Antibody Fv variants against a DUF655 domain-containing protein

Target, a DUF655 domain-containing protein from Burkholderiales: MFCHTALALDINQANEAELDSIKGMGPALSAKVLKARSLGAFKDWSDLMQRVSGIRQNKAQQLSEQGLTVNGQTFATKP

Starting Fv (each chain numbered sequentially; H: marks heavy, L: light, and target residues have no prefix): VH: QVQLVQSGAEVKKPGSSVKVSCKASGGSASTHFTHWVRQAPGQGLEWMGEIGPILGTTDYNQRFKGRVTITADESTSTAYMELSSLRSEDTAVYYCARLFQEELAEWFDIWGQGTLVTVSS VL: DIVMTQTPLSLSVTPGQPASISCRSSQSLQYEENKSSLHWYLQKPGQSPQLLIYEVSNRASGVPDRFSGSGSGTDFTLKISRVEAEDVGVYYCMQFFDDPLTFGQGTKLEIK

Co-folded model of the target and the binder:
Amino acid sequence: MFCHTALALDINQANEAELDSIKGMGPALSAKVLKARSLGAFKDWSDLMQRVSGIRQNKAQQLSEQGLTVNGQTFATKP
Amino acid sequence: QVQLVQSGAEVKKPGSSVKVSCKASGGSASTHFTHWVRQAPGQGLEWMGEIGPILGTTDYNQRFKGRVTITADESTSTAYMELSSLRSEDTAVYYCARLFQEELAEWFDIWGQGTLVTVSS
Amino acid sequence: DIVMTQTPLSLSVTPGQPASISCRSSQSLQYEENKSSLHWYLQKPGQSPQLLIYEVSNRASGVPDRFSGSGSGTDFTLKISRVEAEDVGVYYCMQFFDDPLTFGQGTKLEIK
């Protein structure tokens, strides 16, 4: 019995194929993510969004709903 | 205090290219995204794209179909926007704007003075 | 693309009277409880746009307290409690929720 409904994929550990498999994360966006990550791991969603062009609040929500995490965290809208 | 100072007005022929510069005083080009927004005479504002600090990664409004190229020179704290294959419809004032980012929020806090580009035969 | 619709597109106001501008988005701009990615800019005649209100209701530095913003989700309002001559210009709402970033059509405020 598991309470988790989706597989988590952490942005700091995902490879290019895993990122490209996420709807809304095309090759152009995944390339930017990997390039930025090479200079340092992402601390949280705000760090990701501030360092990677093309990730606004809507995109972040959509990626998080598909199981993407940043250091194990979902895009925070909850207490 | 930070200011964005843009290059001067240009008159261009159809089919040519224009490159507008945006110099950030106070060093903010190395720490902030620069965005480009244009305004045709008597009309509203249209977002063109952005360039990030450090890595210089870009993102563009697809409406321009690859006619826009945004670059930056960190040594001079200057961003550039180049628009190619100019048409008369590209006559507009072109603005640069600095992105302010705090937590999950973003907005333009500082705008350049604007650069009029006139495309006429 | 998120469509931003402003009403009215033009507004003529007697000095000292209030003004109200509506901005509606084609989808919710809310990204957190009580946070929406909606901003207001003022473009005075012959000038570049300048930040007026950020994140729905926060006045930018130097903006008089006669300006206030409110709303949530898809419906937002900018109010000027007493219009003054220096308030003349075009007011734009703008969303930062999704790319491409988009603006309302603008509301031109004039003095009667």
């Amino acid at each position: 019995m598991f309470c988790h409904t989706a597989l988590a994929l952490d942005i700091n550990q995902a490879n290019e194929a895993e990122l490209d498999s996420i709807k809304g994360m095309g090759p152009a966006l995944s390339a930017k993510v990997l390039k930025a990550r090479s200079l340092g791991a992402f601390k949280d969603w705000s760090d990701l969004m501030q360092r990677v062009s093309g990730i606004r609040q809507n995109k972040a929500q959509q990626l998080s709903e598909q199981g993407l995490t940043v250091n194990g965290q979902t895009f925070a809208t909850k207490p | 205090q930070v200011q964005l100072v843009q290059s001067g007005a240009e008159v261009k022929k159809p089919g040519s290219s224009v490159k507008v510069s945006c110099k950030a005083s106070g060093g903010s080009a190395s720490t902030h995204f620069t965005h480009w927004v244009r305004q045709a005479p008597g009309q509203g504002l249209e977002w063109m794209g952005e360039i990030g600090p450090i890595l210089g990664t870009t993102d563009y409004n697809q409406r321009f179909k690859g006619r826009v190229t945004i670059t930056a020179d960190e040594s001079t704290s200057t961003a550039y926007m180049e628009l190619s294959s100019l048409r008369s419809e590209d006559t507009a004032v072109y603005y640069c704007a600095r992105l302010f980012q705090e937590e999950l929020a973003e907005w333009f806090d500082i705008w350049g003075q604007g650069t009029l580009v006139t495309v006429s035969s | 693309d998120i469509v931003m619709t402003q009403t009215p597109l033009s507004l003529s106001v007697t000095p000292g009277q209030p003004a109200s501008i509506s901005c509606r988005s084609s989808q919710s701009l809310q990204y957190e409880e009580n946070k929406s990615s909606l901003h207001w800019y003022l473009q005075k005649p012959g000038q570049s746009p300048q930040l007026l209100i950020y994140e729905v209701s926060n006045r930018a530095s130097g903006v008089p307290d006669r300006f206030s913003g409110s709303g949530s989700g898809t419906d937002f309002t900018l109010k000027i409690s007493r219009v003054e001559a220096e308030d003349v210009g075009v007011y734009y709402c703008m969303q930062f929720f999704d790319d491409p970033l988009t603006f309302g059509q603008g509301t031109k405020l004039e003095i009667k």

All structures and binding effects described here were computed, and however reasonable they look, none was measured.

Trial 1, H:L104Q + L:Y31A, scored below the starting design, which remained the incumbent. In CDR-H3, H:Leu104 had rested against the target's Trp45, Ser46 and Phe75. Glutamine kept the backbone hydrogen bond to Gln57 but exchanged Trp45 for Met49. In CDR-L1, L:Ala31 still touched Gln57, as the tyrosine had. A polar amide may have suited the aromatic patch poorly, or alanine may have covered Gln57 too thinly; the pairing left the cause open.

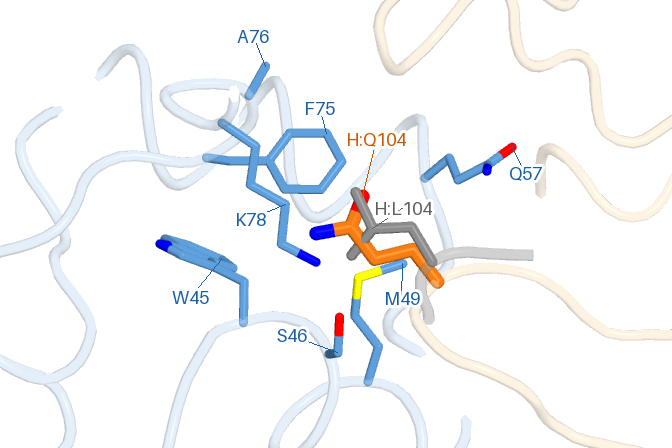
H:L104Q among Trp45, Ser46, Met49 and Phe75, with the old side chain gray, the new one orange and target residues blue. In every panel, a dashed line is a polar contact in that particular model; the text goes by what most predictions agree on, which may be fewer bonds.

Trial 2, H:E103G, scored about level with the incumbent and was not kept. The CDR-H3 glutamate had made a backbone hydrogen bond to Gln50, whereas glycine only grazed Ser46. Nearby, H:Gln101 gained a hydrogen bond to the Ser46 backbone, while H:Glu106 lost its salt bridge to Arg56. These shifts may have roughly cancelled.

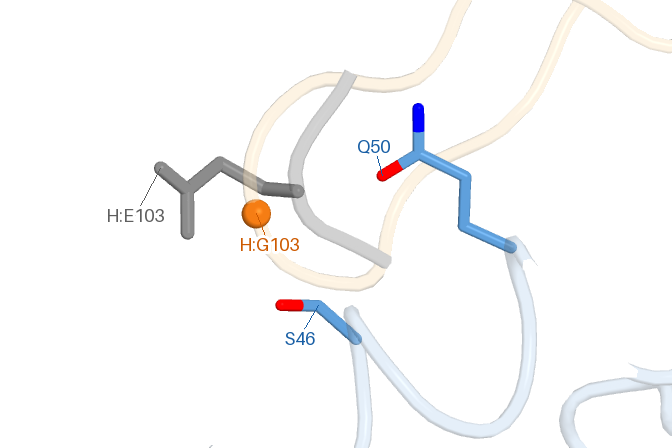
H:E103G beside the target's Ser46 and Gln50.

In trial 3, H:G52L was superior by the score and became the incumbent. Glycine at this CDR-H2 position had made no lasting contact, but leucine reached Arg51 in a target helix. H:Gln101 also settled against Ser46, and H:Leu55 traded its packing against Lys35 for a backbone hydrogen bond. Leucine probably filled empty space along the aliphatic part of the arginine, enough to outweigh the loss of the salt bridge between H:Glu106 and Arg56.

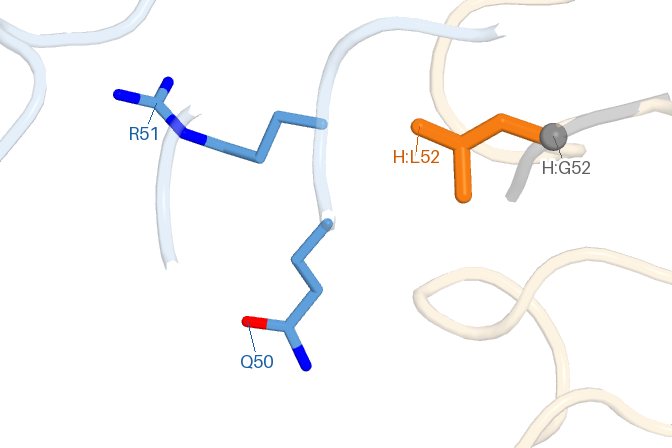
H:G52L with the target's Gln50 and Arg51.

Trial 4, L:D99I, left the score essentially unchanged, and the incumbent stood. The CDR-L3 aspartate had formed a salt bridge with Arg56; isoleucine lay against Arg56 and Gly54 without that charge pairing. H:Glu106 regained its own bridge to Arg56, so another acid may have covered for the missing one.

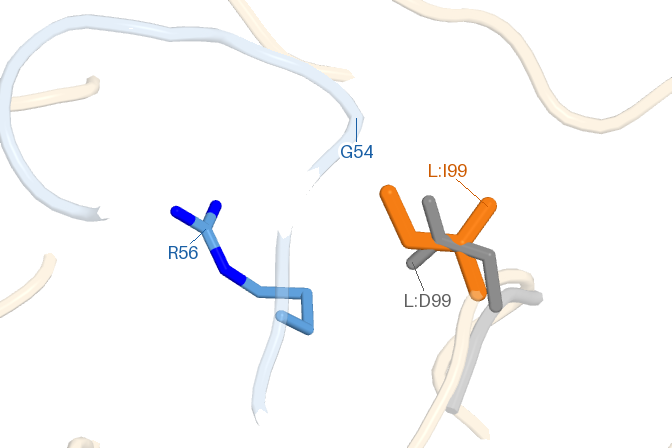
L:D99I next to the target's Gly54 and Arg56.

Trial 5, H:D59R + H:L104Y, scored far below the incumbent. H:Asp59 in CDR-H2 had only brushed Lys32, Ser53 and Gly54. Arginine pressed against Gly54, and the hydrogen bonds from H:Glu50 to the Gly54 backbone and from the H:Thr58 backbone to Ser53 disappeared, although H:Glu50 gained one to Ser53. H:Tyr104 kept the leucine's contacts. A long cation near Lys32 and Arg56 seemed the likelier cause, but a cost from burying the tyrosine hydroxyl could not be excluded.

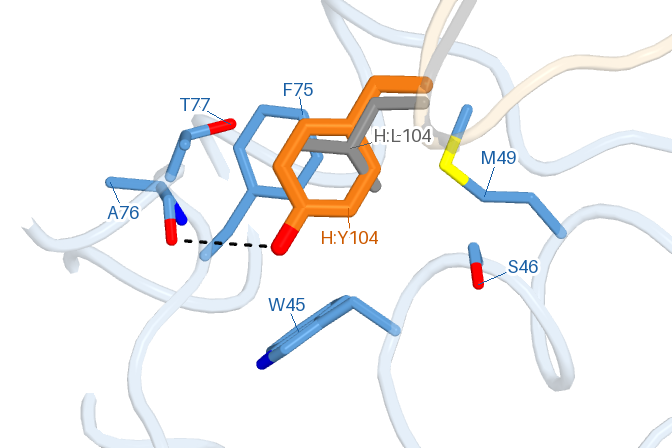
H:L104Y among the target's Trp45, Ser46, Phe75 and Ala76.

In trial 6, the single substitution L:Y31I was far inferior by the score. In the incumbent, the tyrosine had spanned Gln57 and Phe75, while isoleucine reached only Gln57. Farther away, H:Gln101 let go of Ser46 and H:Thr58 lost its backbone hydrogen bond to Ser53. The long, flat ring apparently helped seat the Fv in a way that a shorter, branched side chain could not. That reading also fitted the alanine in trial 1.

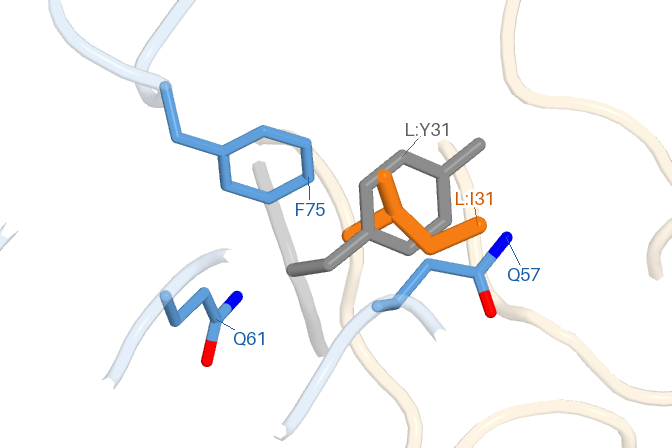
L:Y31I with the target's Gln57, Gln61 and Phe75.

Trial 7 combined L:Q30L + L:F97T and scored below the incumbent. L:Gln30 in CDR-L1 had been only marginally in touch with Gln61, and leucine found no stable partner. In CDR-L3, L:Thr97 preserved the packing and the main-chain hydrogen bond with Asn58 but gave up the phenylalanine's contact with Gln57, which gained a hydrogen bond from L:Ser37. Lost aromatic cover over Gln57 was a plausible explanation, though neither substitution was tested alone.

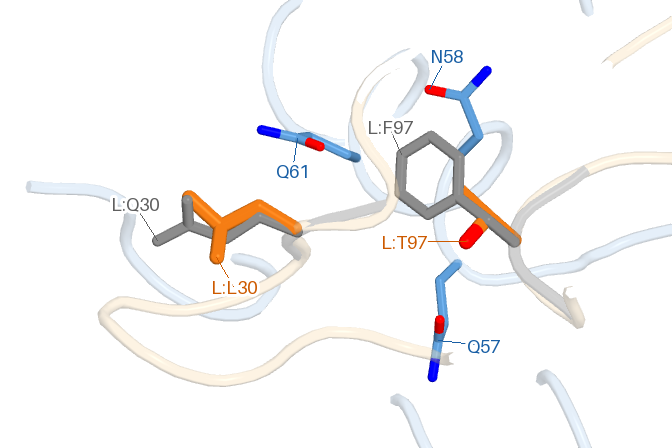
L:Q30L + L:F97T near the target's Gln57, Asn58 and Gln61.

Trial 8, H:E106F, scored above the incumbent and was carried forward alongside H:G52L. This CDR-H3 glutamate had hovered at the edge of Met49, Arg56 and Gln57, whereas phenylalanine lay directly against Met49. Arg56 gained a salt bridge from H:Asp59 and packing from L:Phe96, and L:Ser37 formed a hydrogen bond to Gln57. Aromatic rings pair well with methionine, so the gain probably came from replacing an underused charge with a nonpolar contact.

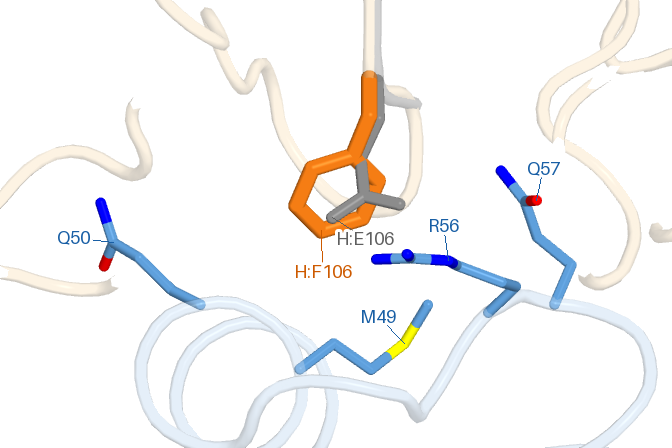
H:E106F among the target's Met49, Gln50, Arg56 and Gln57.

Trial 9, H:A29F + H:E103G, made no appreciable difference to the score and was set aside. Neither alanine nor phenylalanine at H:29, in CDR-H1, engaged the target. H:Glu103 by now only skimmed Ser46, and glycine did the same.

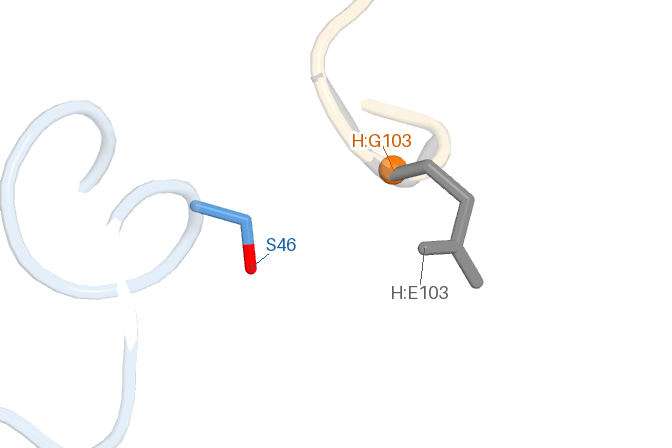
H:E103G, one substitution of the pair, beside the target's Ser46.

In trial 10, H:E103G alone scored on a par with the incumbent, which was retained. The faint contact with Ser46 persisted without the side chain. As in trial 2, the glutamate appeared to add little to predicted binding.

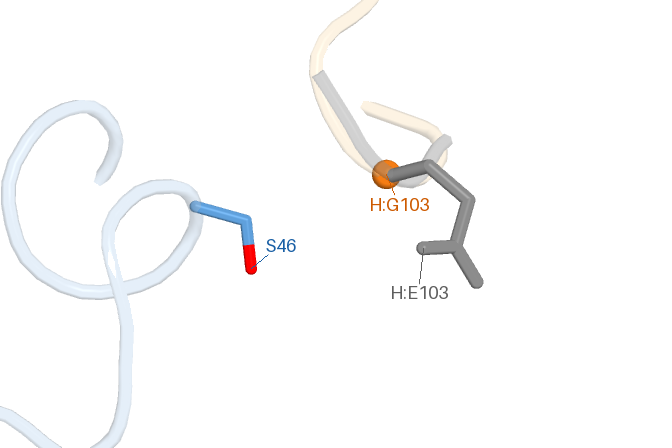
H:E103G shown with the target's Ser46.

Trial 11, H:A29F alone, also scored about even and was not adopted. Like the alanine, the larger ring had no consistent contact with the target. Together with trial 10, this indicated that trial 9 had combined two neutral substitutions, with no hidden gain and loss cancelling out.

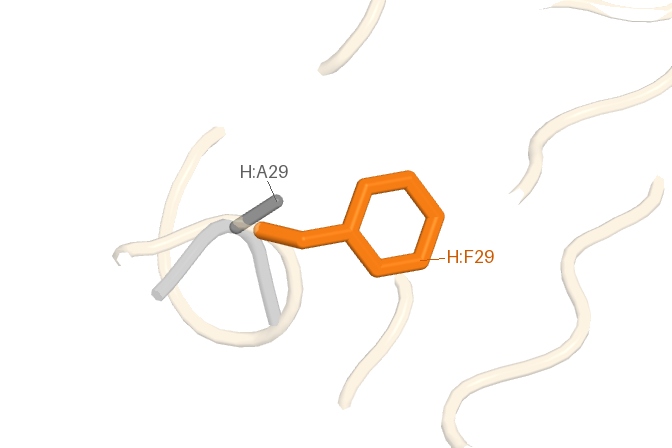
H:A29F, with no target residue close enough to be drawn.

Trial 12, H:L55D + H:F106M, roughly tied with the incumbent and did not replace it. H:Leu55 in CDR-H2 had covered Ala36 and Leu39 on a target helix. Aspartate lay against Lys35 instead and kept the backbone hydrogen bond to it. H:Met106 retained the contact with Met49, consistent with a need for nonpolar bulk more than for a ring specifically. Elsewhere, H:Thr57 gained a hydrogen bond to Ser53 and H:Asp59 lost its bridge to Arg56. The two substitutions could each have been tolerated or could have offset one another.

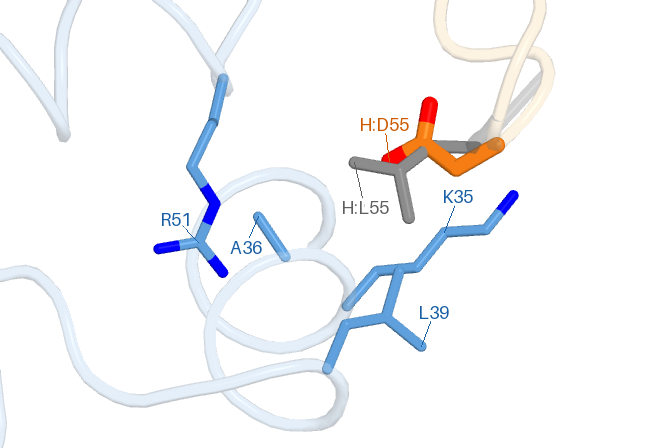
H:L55D with the target's Lys35, Ala36, Leu39 and Arg51.

In trial 13, H:L99A + H:E103G was superior by the score, and both substitutions entered the incumbent. Position H:99 in CDR-H3 had no sustained target contact as leucine or alanine, and H:103 still just brushed Ser46. The new contacts arose elsewhere, between H:Phe33 and Val52 and between H:Asp59 and Ser53. Because H:E103G alone had been neutral on the same background, the gain pointed to H:L99A, either by itself or together with the glycine. Direct contacts did not explain it; a smaller side chain may have let neighbouring residues settle closer to the target loop.

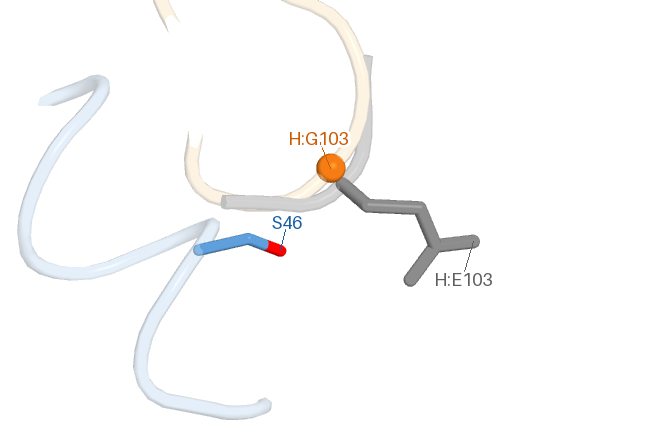
The H:E103G substitution of this pair, next to the target's Ser46.

Trial 14, H:L104F, scored much the same as the incumbent, so leucine stayed. Phenylalanine retained Trp45, Ser46, Phe75 and the backbone hydrogen bond to Gln57, and also reached Met49 and Ala76. The wider footprint brought no predicted benefit, suggesting that leucine already filled this patch adequately.

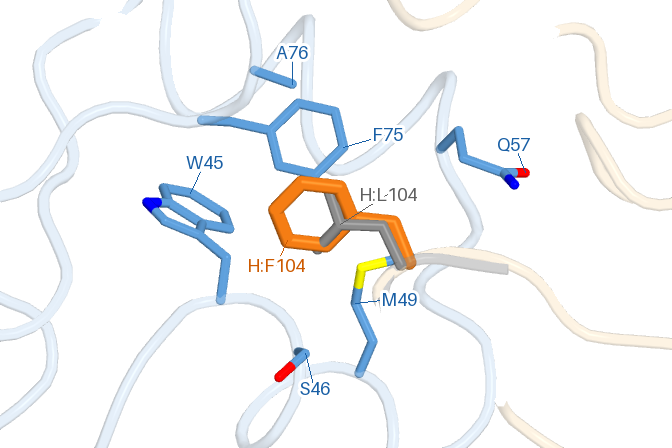
H:L104F among the target's Trp45, Ser46, Met49, Phe75 and Ala76.

With H:D59N in trial 15, the score again held about steady, and the aspartate was kept. Asparagine maintained the packing against Ser53 and Gly54 but lacked the salt bridge to Arg56, and H:Glu50 lost its hydrogen bond to the Gly54 backbone. The negative charge seemed dispensable here, perhaps because H:Glu50 and L:Asp99 still paired with Arg56.

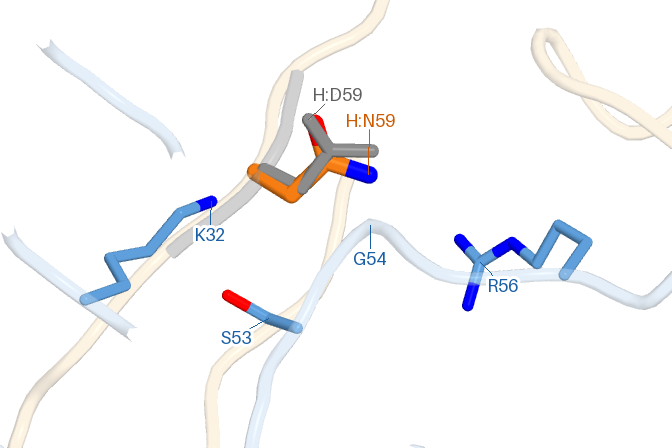
H:D59N with the target's Lys32, Ser53, Gly54 and Arg56.

Trial 16, L:E32F, scored neither clearly above nor below the incumbent and was not taken up. The CDR-L1 glutamate had touched Ala76, and phenylalanine extended that contact to Lys78. This loop near the end of the target sequence may have been too exposed or mobile to reward extra packing.

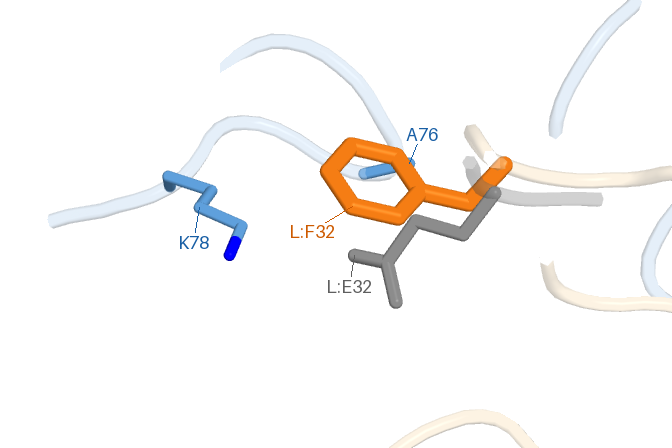
L:E32F beside the target's Ala76 and Lys78.

The best design overall was the incumbent from trial 13, carrying H:G52L + H:L99A + H:E103G + H:E106F. It scored far above the starting design, and its interface was modelled with confidence.

Final Fv: VH: QVQLVQSGAEVKKPGSSVKVSCKASGGSASTHFTHWVRQAPGQGLEWMGEILPILGTTDYNQRFKGRVTITADESTSTAYMELSSLRSEDTAVYYCARAFQEGLAFWFDIWGQGTLVTVSS VL: DIVMTQTPLSLSVTPGQPASISCRSSQSLQYEENKSSLHWYLQKPGQSPQLLIYEVSNRASGVPDRFSGSGSGTDFTLKISRVEAEDVGVYYCMQFFDDPLTFGQGTKLEIK

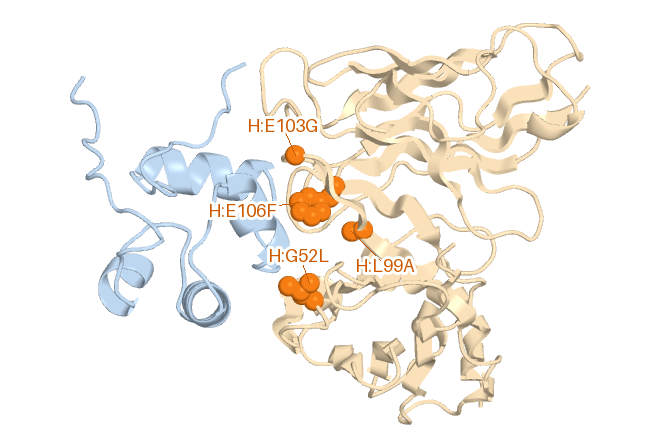
The whole final complex, with the target pale blue, the binder pale orange and side chains that differ from the start as orange spheres.

Overall, the predictions favored nonpolar side chains where they could reach the target's helical surface: leucine at H:52 against Arg51, phenylalanine or possibly methionine at H:106 against Met49, and leucine or phenylalanine at H:104 against Trp45 and Phe75. They also favored aromatic cover of Gln57, most clearly from L:Tyr31 and less certainly from L:Phe97. Away from direct contact, a small residue at H:99 was preferred, at least alongside H:Gly103.

Along the target loop from Val52 to Arg56, the favored arrangement combined packing from H:Phe33, hydrogen bonds from H:Glu50 and H:Thr58, and the acids H:Glu50, H:Asp59 and L:Asp99 around Arg56. The charge at H:59 or L:99 could be spared while other acids remained nearby. The predictions argued against shrinking L:Tyr31 and, on the evidence of paired substitutions only, against arginine at H:59, polar groups at H:104 and threonine at L:97. Extra aromatic bulk at H:29 or L:32 offered no expected gain in binding.